Client: My target is a DUF3892 domain-containing protein from Pseudomonas: MAKQYYINGVRLDEDEEHIESVSVRKQDTKEHYLVPRGFVALLIKSGISFKTRYFYEKEWHTGAEIEVYEETFLRANPNHSARDNLRNLKKV

The starting binder is a nanobody: EVQLVESGGGLVQPGRSLTLSCAASGFPVSLNVMGWYRQAPGKQRELVAAILGSRLSYADSVKGRFTISRDNAKNSIYLQMNSLRPEDTALYYCAAARVSTMALYWGQGTQVTVSS

How does it sit on the target?

Consultant: All the structures and binding outcomes here come from computation, and none from measurement. Numbering runs sequentially along each chain, without an antibody scheme.

The nanobody covers a target helix and the neighbouring strands. Binder Val33, Tyr37, Ala50, Ala95, Ala97 and Leu104 surround Phe39 on that helix, while CDR2 lies against target Leu42, Leu43 and Lys45. In CDR3, the backbone hydrogen-bonds to target Tyr5 and Lys26, and Met102 settles among target Tyr5, Val24, Leu43, Ile48 and Phe50. From the framework, Gln44 meets target Asp13 and Glu14, and Lys63 forms a salt bridge with target Glu71.

Client: How does the CDR3 swap S100E compare with that design?

Consultant: It ranks about the same, so the start remains the incumbent, the best design so far. Binder Ser100 hydrogen-bonds to target Tyr5 and Lys26 through its backbone, and glutamate does likewise. Small shifts elsewhere, including the loss of binder Gln44's hydrogen bond to target Glu14, have no evident net effect.

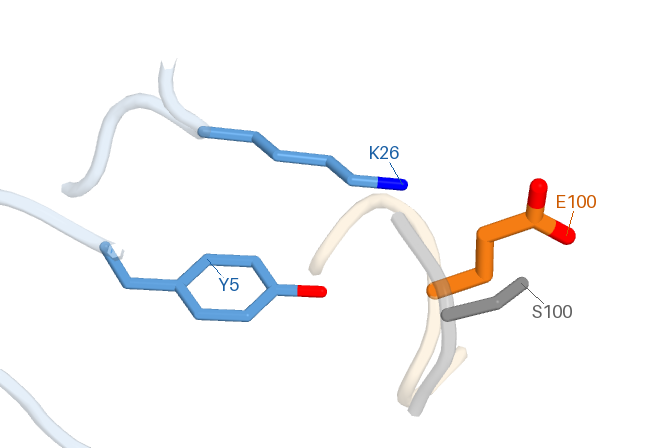
S100E, with the old side chain in gray, the new one in orange, and target Tyr5 and Lys26 in blue. These views use one predicted model apiece and draw its polar contacts as dashes; the text goes by what most predictions agree on, which may be fewer bonds.

Client: And the opposite charge, S100R?

Consultant: This mutant also ties with the incumbent. The backbone bonds to target Tyr5 and Lys26 persist, and although arginine brings a positive charge close to that lysine, no penalty shows.

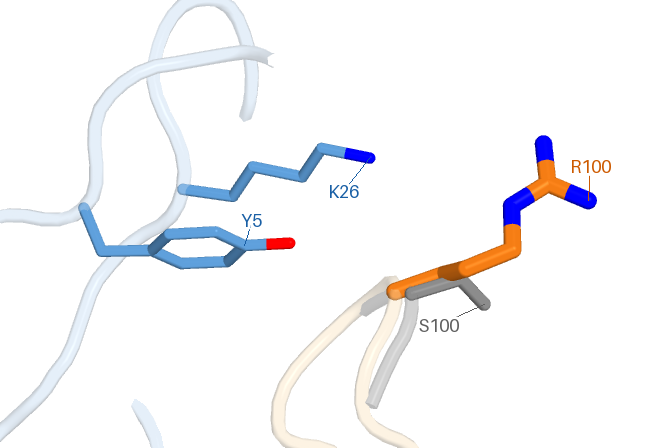
S100R beside target Tyr5 and Lys26.

Client: What about T101S, next along the loop?

Consultant: It ranks lower. Binder Thr101 only grazes target Tyr5 and Tyr33, yet with serine the nanobody has no reliable placement. Those light contacts hardly explain the drop. Serine keeps the hydroxyl but lacks the methyl branch, which may help hold CDR3 in shape.

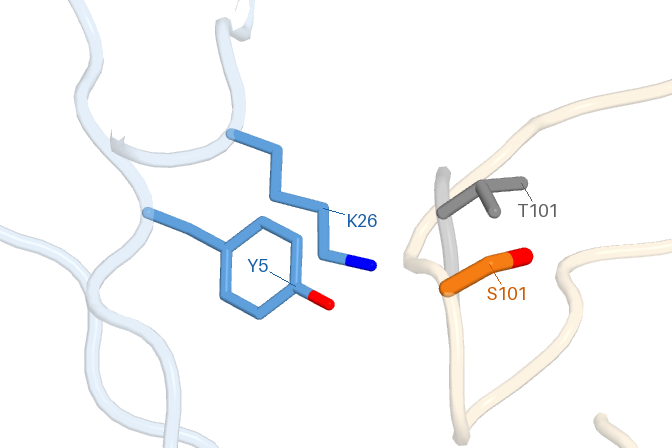
T101S, shown with target Tyr5 and Lys26.

Client: How does G35M in CDR1 fare?

Consultant: It underperforms in silico by a wide margin. Binder Gly35 sits at the fringe of target Phe39, and the methionine mutant yields no trustworthy complex. My inference is that the absence of a side chain leaves room for the aromatic ring, and methionine takes that room away.

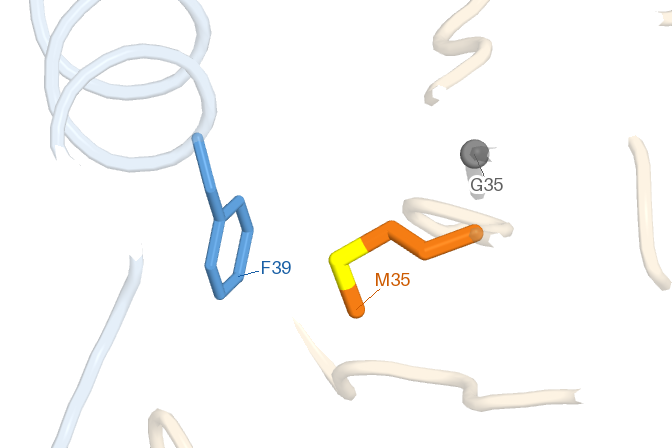
G35M next to target Phe39.

Client: Back in CDR3, what does S100D do?

Consultant: The ranking is essentially unchanged. Aspartate keeps serine's backbone hydrogen bonds to target Tyr5 and Lys26. With serine, arginine and both acids performing alike, this binder position appears to contribute through its main chain.

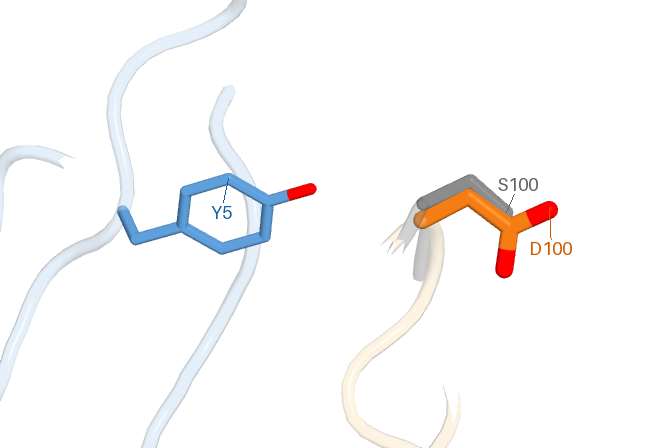
S100D alongside target Tyr5.

Client: What happens with I51E in CDR2?

Consultant: That mutant ranks worse. Binder Ile51 has only marginal contact with target Leu42, and with glutamate the binding arrangement becomes uncertain. This position usually faces into a nanobody's core, so a charge there could unsettle the support for its neighbours Ala50 and Leu52, which do rest on the target helix.

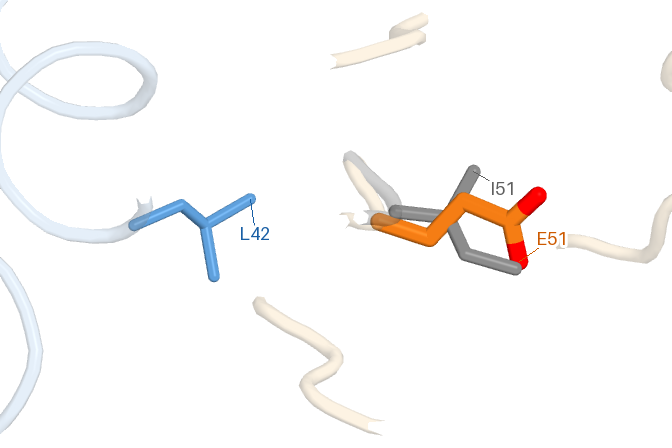
I51E laid onto the earlier design's pose, with target Leu42.

Client: And G35L?

Consultant: It ranks far lower than the incumbent. Glycine's slight contact with target Phe39 gives way to a complex that cannot be placed with confidence. Leucine is ordinarily a good partner for an aromatic ring, but hydrophobic chemistry helps only where it fits, and space here seems too tight.

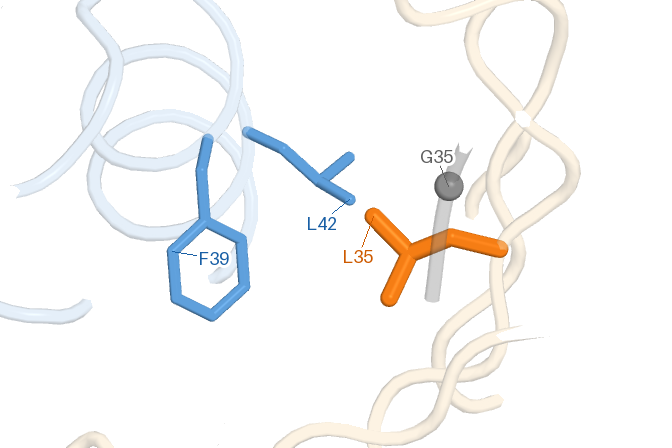
G35L with target Phe39 and Leu42.

Client: How about A96V, at the base of CDR3?

Consultant: It comes out level, and the incumbent stays. Alanine and valine both just brush target Phe39. The side chain probably points away from the ring, so a little extra nonpolar bulk neither adds packing nor obstructs it.

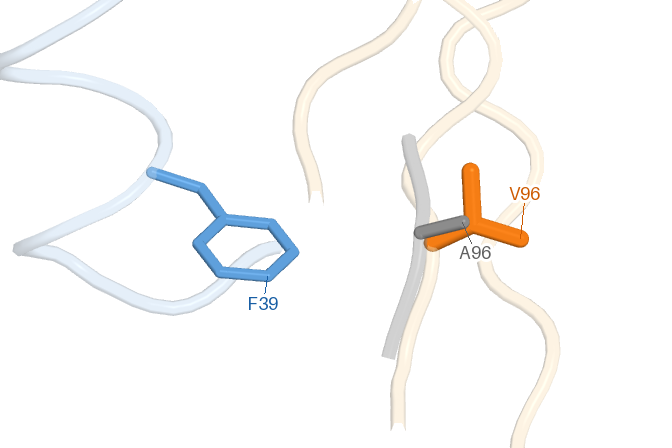
A96V near target Phe39.

Client: What does L56M do in CDR2?

Consultant: The mutant holds about the same rank. Like leucine, methionine only skims target Leu42. Nearby, binder Arg55 picks up contact with target Ser46 while binder Ser57 loses its contact with Leu42, an exchange with no apparent benefit.

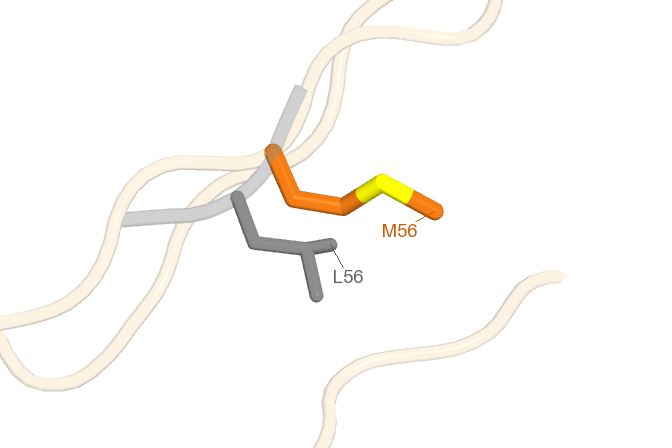
L56M, with no target residue close enough to be drawn.

Client: And its neighbour, with S57R?

Consultant: It underperforms in silico. Binder Ser57 rests against target Leu42, whereas the arginine mutant finds no convincing position on the target. A long, positive side chain may be hard to accommodate beside the helix, particularly with target Lys45 nearby.

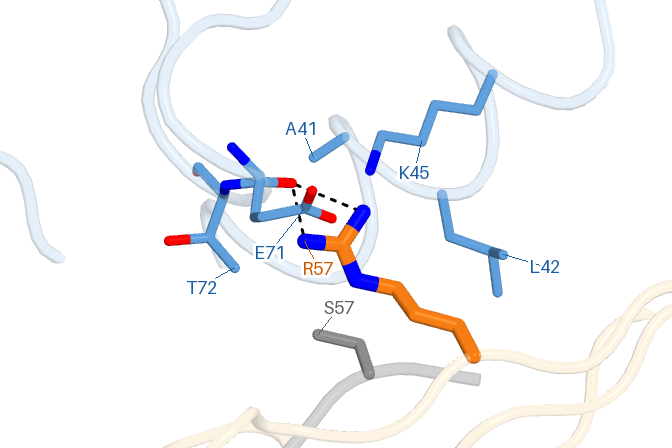
S57R among target Ala41, Leu42, Lys45, Glu71 and Thr72.

Client: How does A95W in CDR3 compare?

Consultant: It ranks far worse. Binder Ala95 lies directly against target Phe39, and with tryptophan no dependable complex emerges. The small methyl group seems to line the hollow that receives the ring, and a bulky indole would plausibly fill that hollow itself.

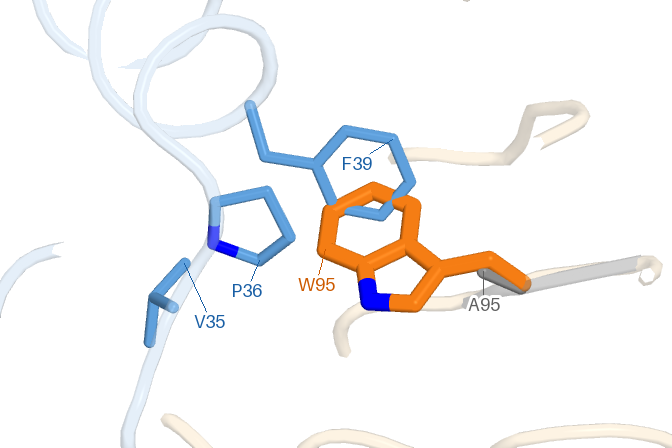
A95W laid onto the earlier design's pose, with target Val35, Pro36 and Phe39.

Client: What about S57N?

Consultant: This one ranks higher and becomes the incumbent. Binder Asn57 keeps serine's contact with target Leu42, reaches target Thr72 and hydrogen-bonds to the backbone of target Gly38. Binder Ala50 also gains contact with Leu42, and binder Arg55 with target Ser46. The neutral amide appears long enough to find a backbone partner while avoiding arginine's bulk and charge.

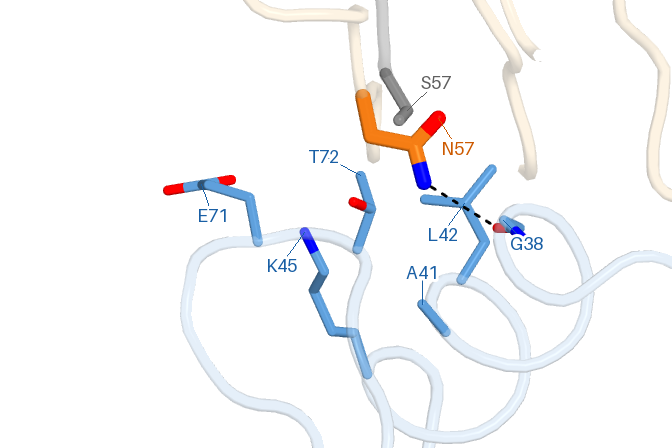
S57N among target Gly38, Ala41, Leu42, Lys45, Glu71 and Thr72.

Client: With Asn57 carried forward, what does R55K do?

Consultant: It ranks on a par with the incumbent, so arginine stays. Binder Arg55 hydrogen-bonds to the backbone of target Lys45 and leans on both Lys45 and Ser46. Lysine makes only glancing contact there, and binder Ala50 and Asn57 lose their packing against target Leu42. However, the backbone of binder Leu56 gains a hydrogen bond to Lys45, which may compensate.

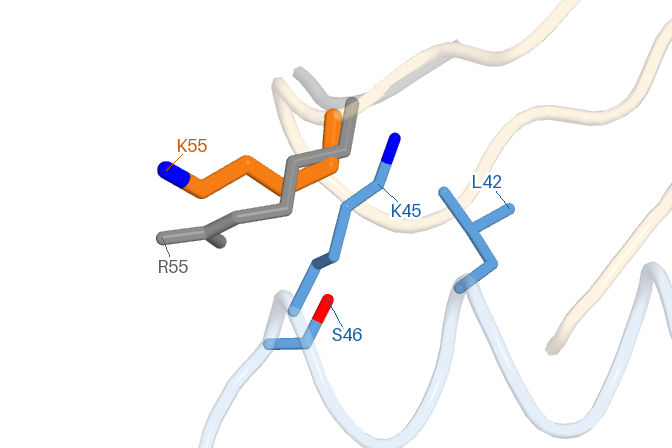
R55K beside target Leu42, Lys45 and Ser46.

Client: How does T101V fare?

Consultant: It ranks much lower. In the incumbent, binder Thr101 scarcely meets target Tyr33, yet valine leaves the docking unresolved, so direct contacts again offer little explanation. Valine keeps threonine's branching without the hydroxyl, and serine does the reverse. Since both fall behind, the loop may need the two features together.

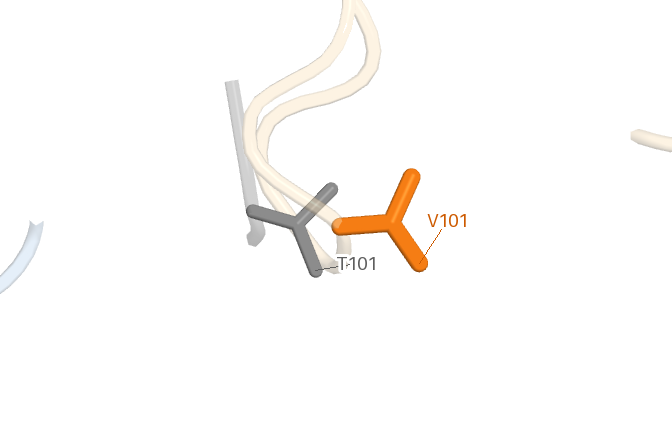
T101V laid onto the earlier design's pose, with no target residue near enough to be drawn.

Client: And L104V, toward the end of CDR3?

Consultant: It outperforms the incumbent in silico by a large margin and replaces it. Binder Leu104 contacts target Pro36 and Phe39, while Val104 keeps Pro36 and trades Phe39 for Val35 on the target strand. The shorter, beta-branched side chain may fit that strand better and ease crowding around the ring, though the contact change alone doesn't account for so large a gain.

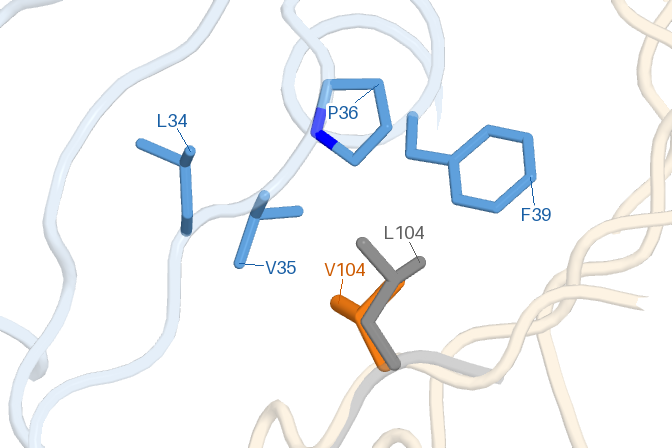
L104V with target Leu34, Val35, Pro36 and Phe39.

Client: On top of S57N/L104V, what does M102I give?

Consultant: A mutant that ranks worse. Binder Met102 reaches target Tyr5, Val24, Leu43, Ile48 and Phe50. Isoleucine retains Tyr5 and Val24 and adds target Val35, but loses the rest, and binder Val99 comes off Leu43 too. A regained salt bridge from binder Lys63 to target Glu71 doesn't make up the difference. This hydrophobic pocket seems to suit methionine's length and flexibility.

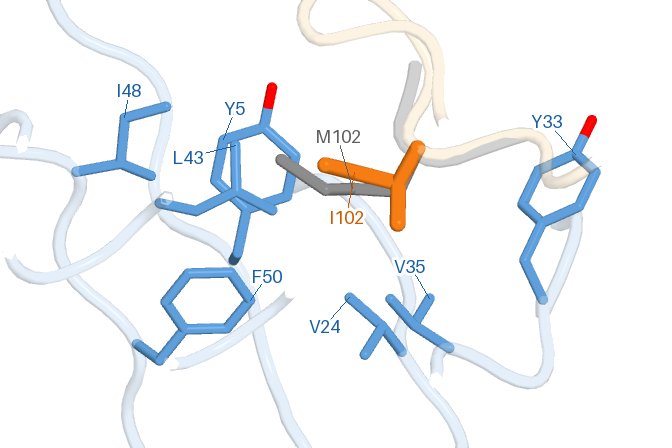
M102I among target Tyr5, Val24, Tyr33, Val35, Leu43, Ile48 and Phe50.

Client: What about A96D?

Consultant: It underperforms heavily in silico. Binder Ala96 has only faint contact with target Phe39, but with aspartate no credible complex is predicted. Since the similarly sized valine is tolerated in the starting design, charge is the likelier problem, perhaps because a buried carboxylate disturbs the base of CDR3.

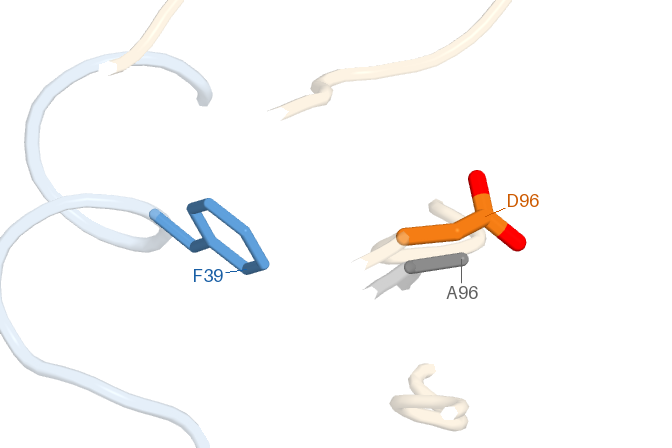
A96D near target Phe39.

Client: And G35H?

Consultant: It ranks far lower. Binder Gly35 sits just at the edge of target Phe39, and with histidine the nanobody's position is again in doubt. Methionine, leucine and histidine differ in chemistry but share this outcome, which points to bulk as the cause.

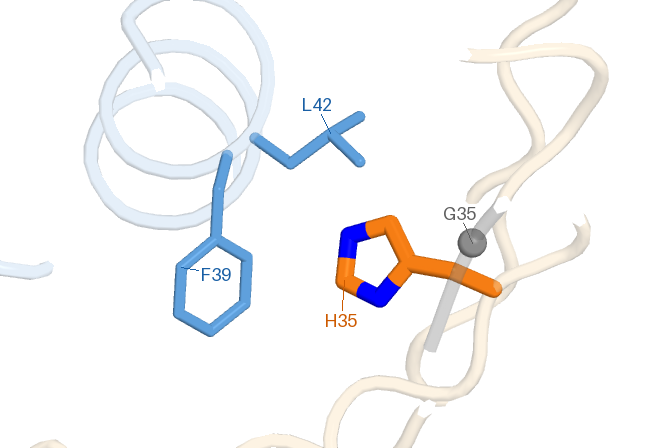
G35H with target Phe39 and Leu42.

Client: Which design comes out best overall?

Consultant: The S57N/L104V mutant, which ranks far higher than the start, though its predicted interface carries only moderate confidence. Its sequence is: EVQLVESGGGLVQPGRSLTLSCAASGFPVSLNVMGWYRQAPGKQRELVAAILGSRLNYADSVKGRFTISRDNAKNSIYLQMNSLRPEDTALYYCAAARVSTMAVYWGQGTQVTVSS

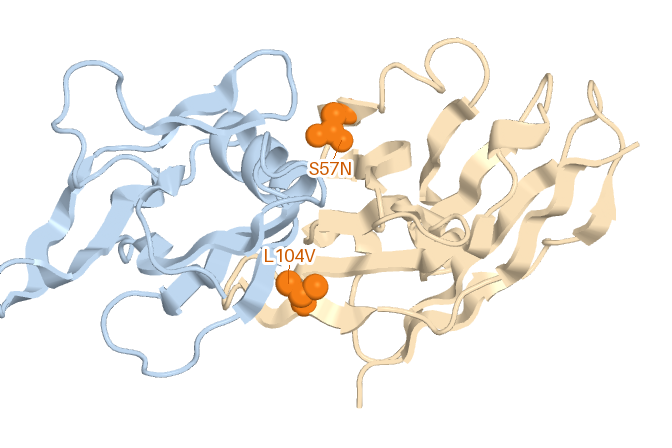
The whole final complex, with the target in pale blue, the binder in pale orange and the S57N/L104V side chains as orange spheres.

Client: So what does this target want from a binder?

Consultant: The predictions favor a nonpolar hollow for target Phe39, lined by binder Val33, Tyr37, Ala50, Ala95 and Ala97, with Gly35 apparently keeping it open. In CDR3, they favor a long, flexible methionine at 102 for the pocket by target Leu43, Ile48 and Phe50, a compact valine at 104 against target Val35 and Pro36, and threonine at 101. The backbone at binder 99 and 100 supplies hydrogen bonds to the target strands. In CDR2, the preference is for a modest, neutral amide at 57 that reaches the backbone of target Gly38.

Binder position 100 accepts either charge, and 55, 56 and 96 tolerate the conservative swaps tried. The predictions argue against bulk at 35 or 95, acidic residues at 51 or 96, arginine at 57, isoleucine at 102, and even close substitutes for Thr101.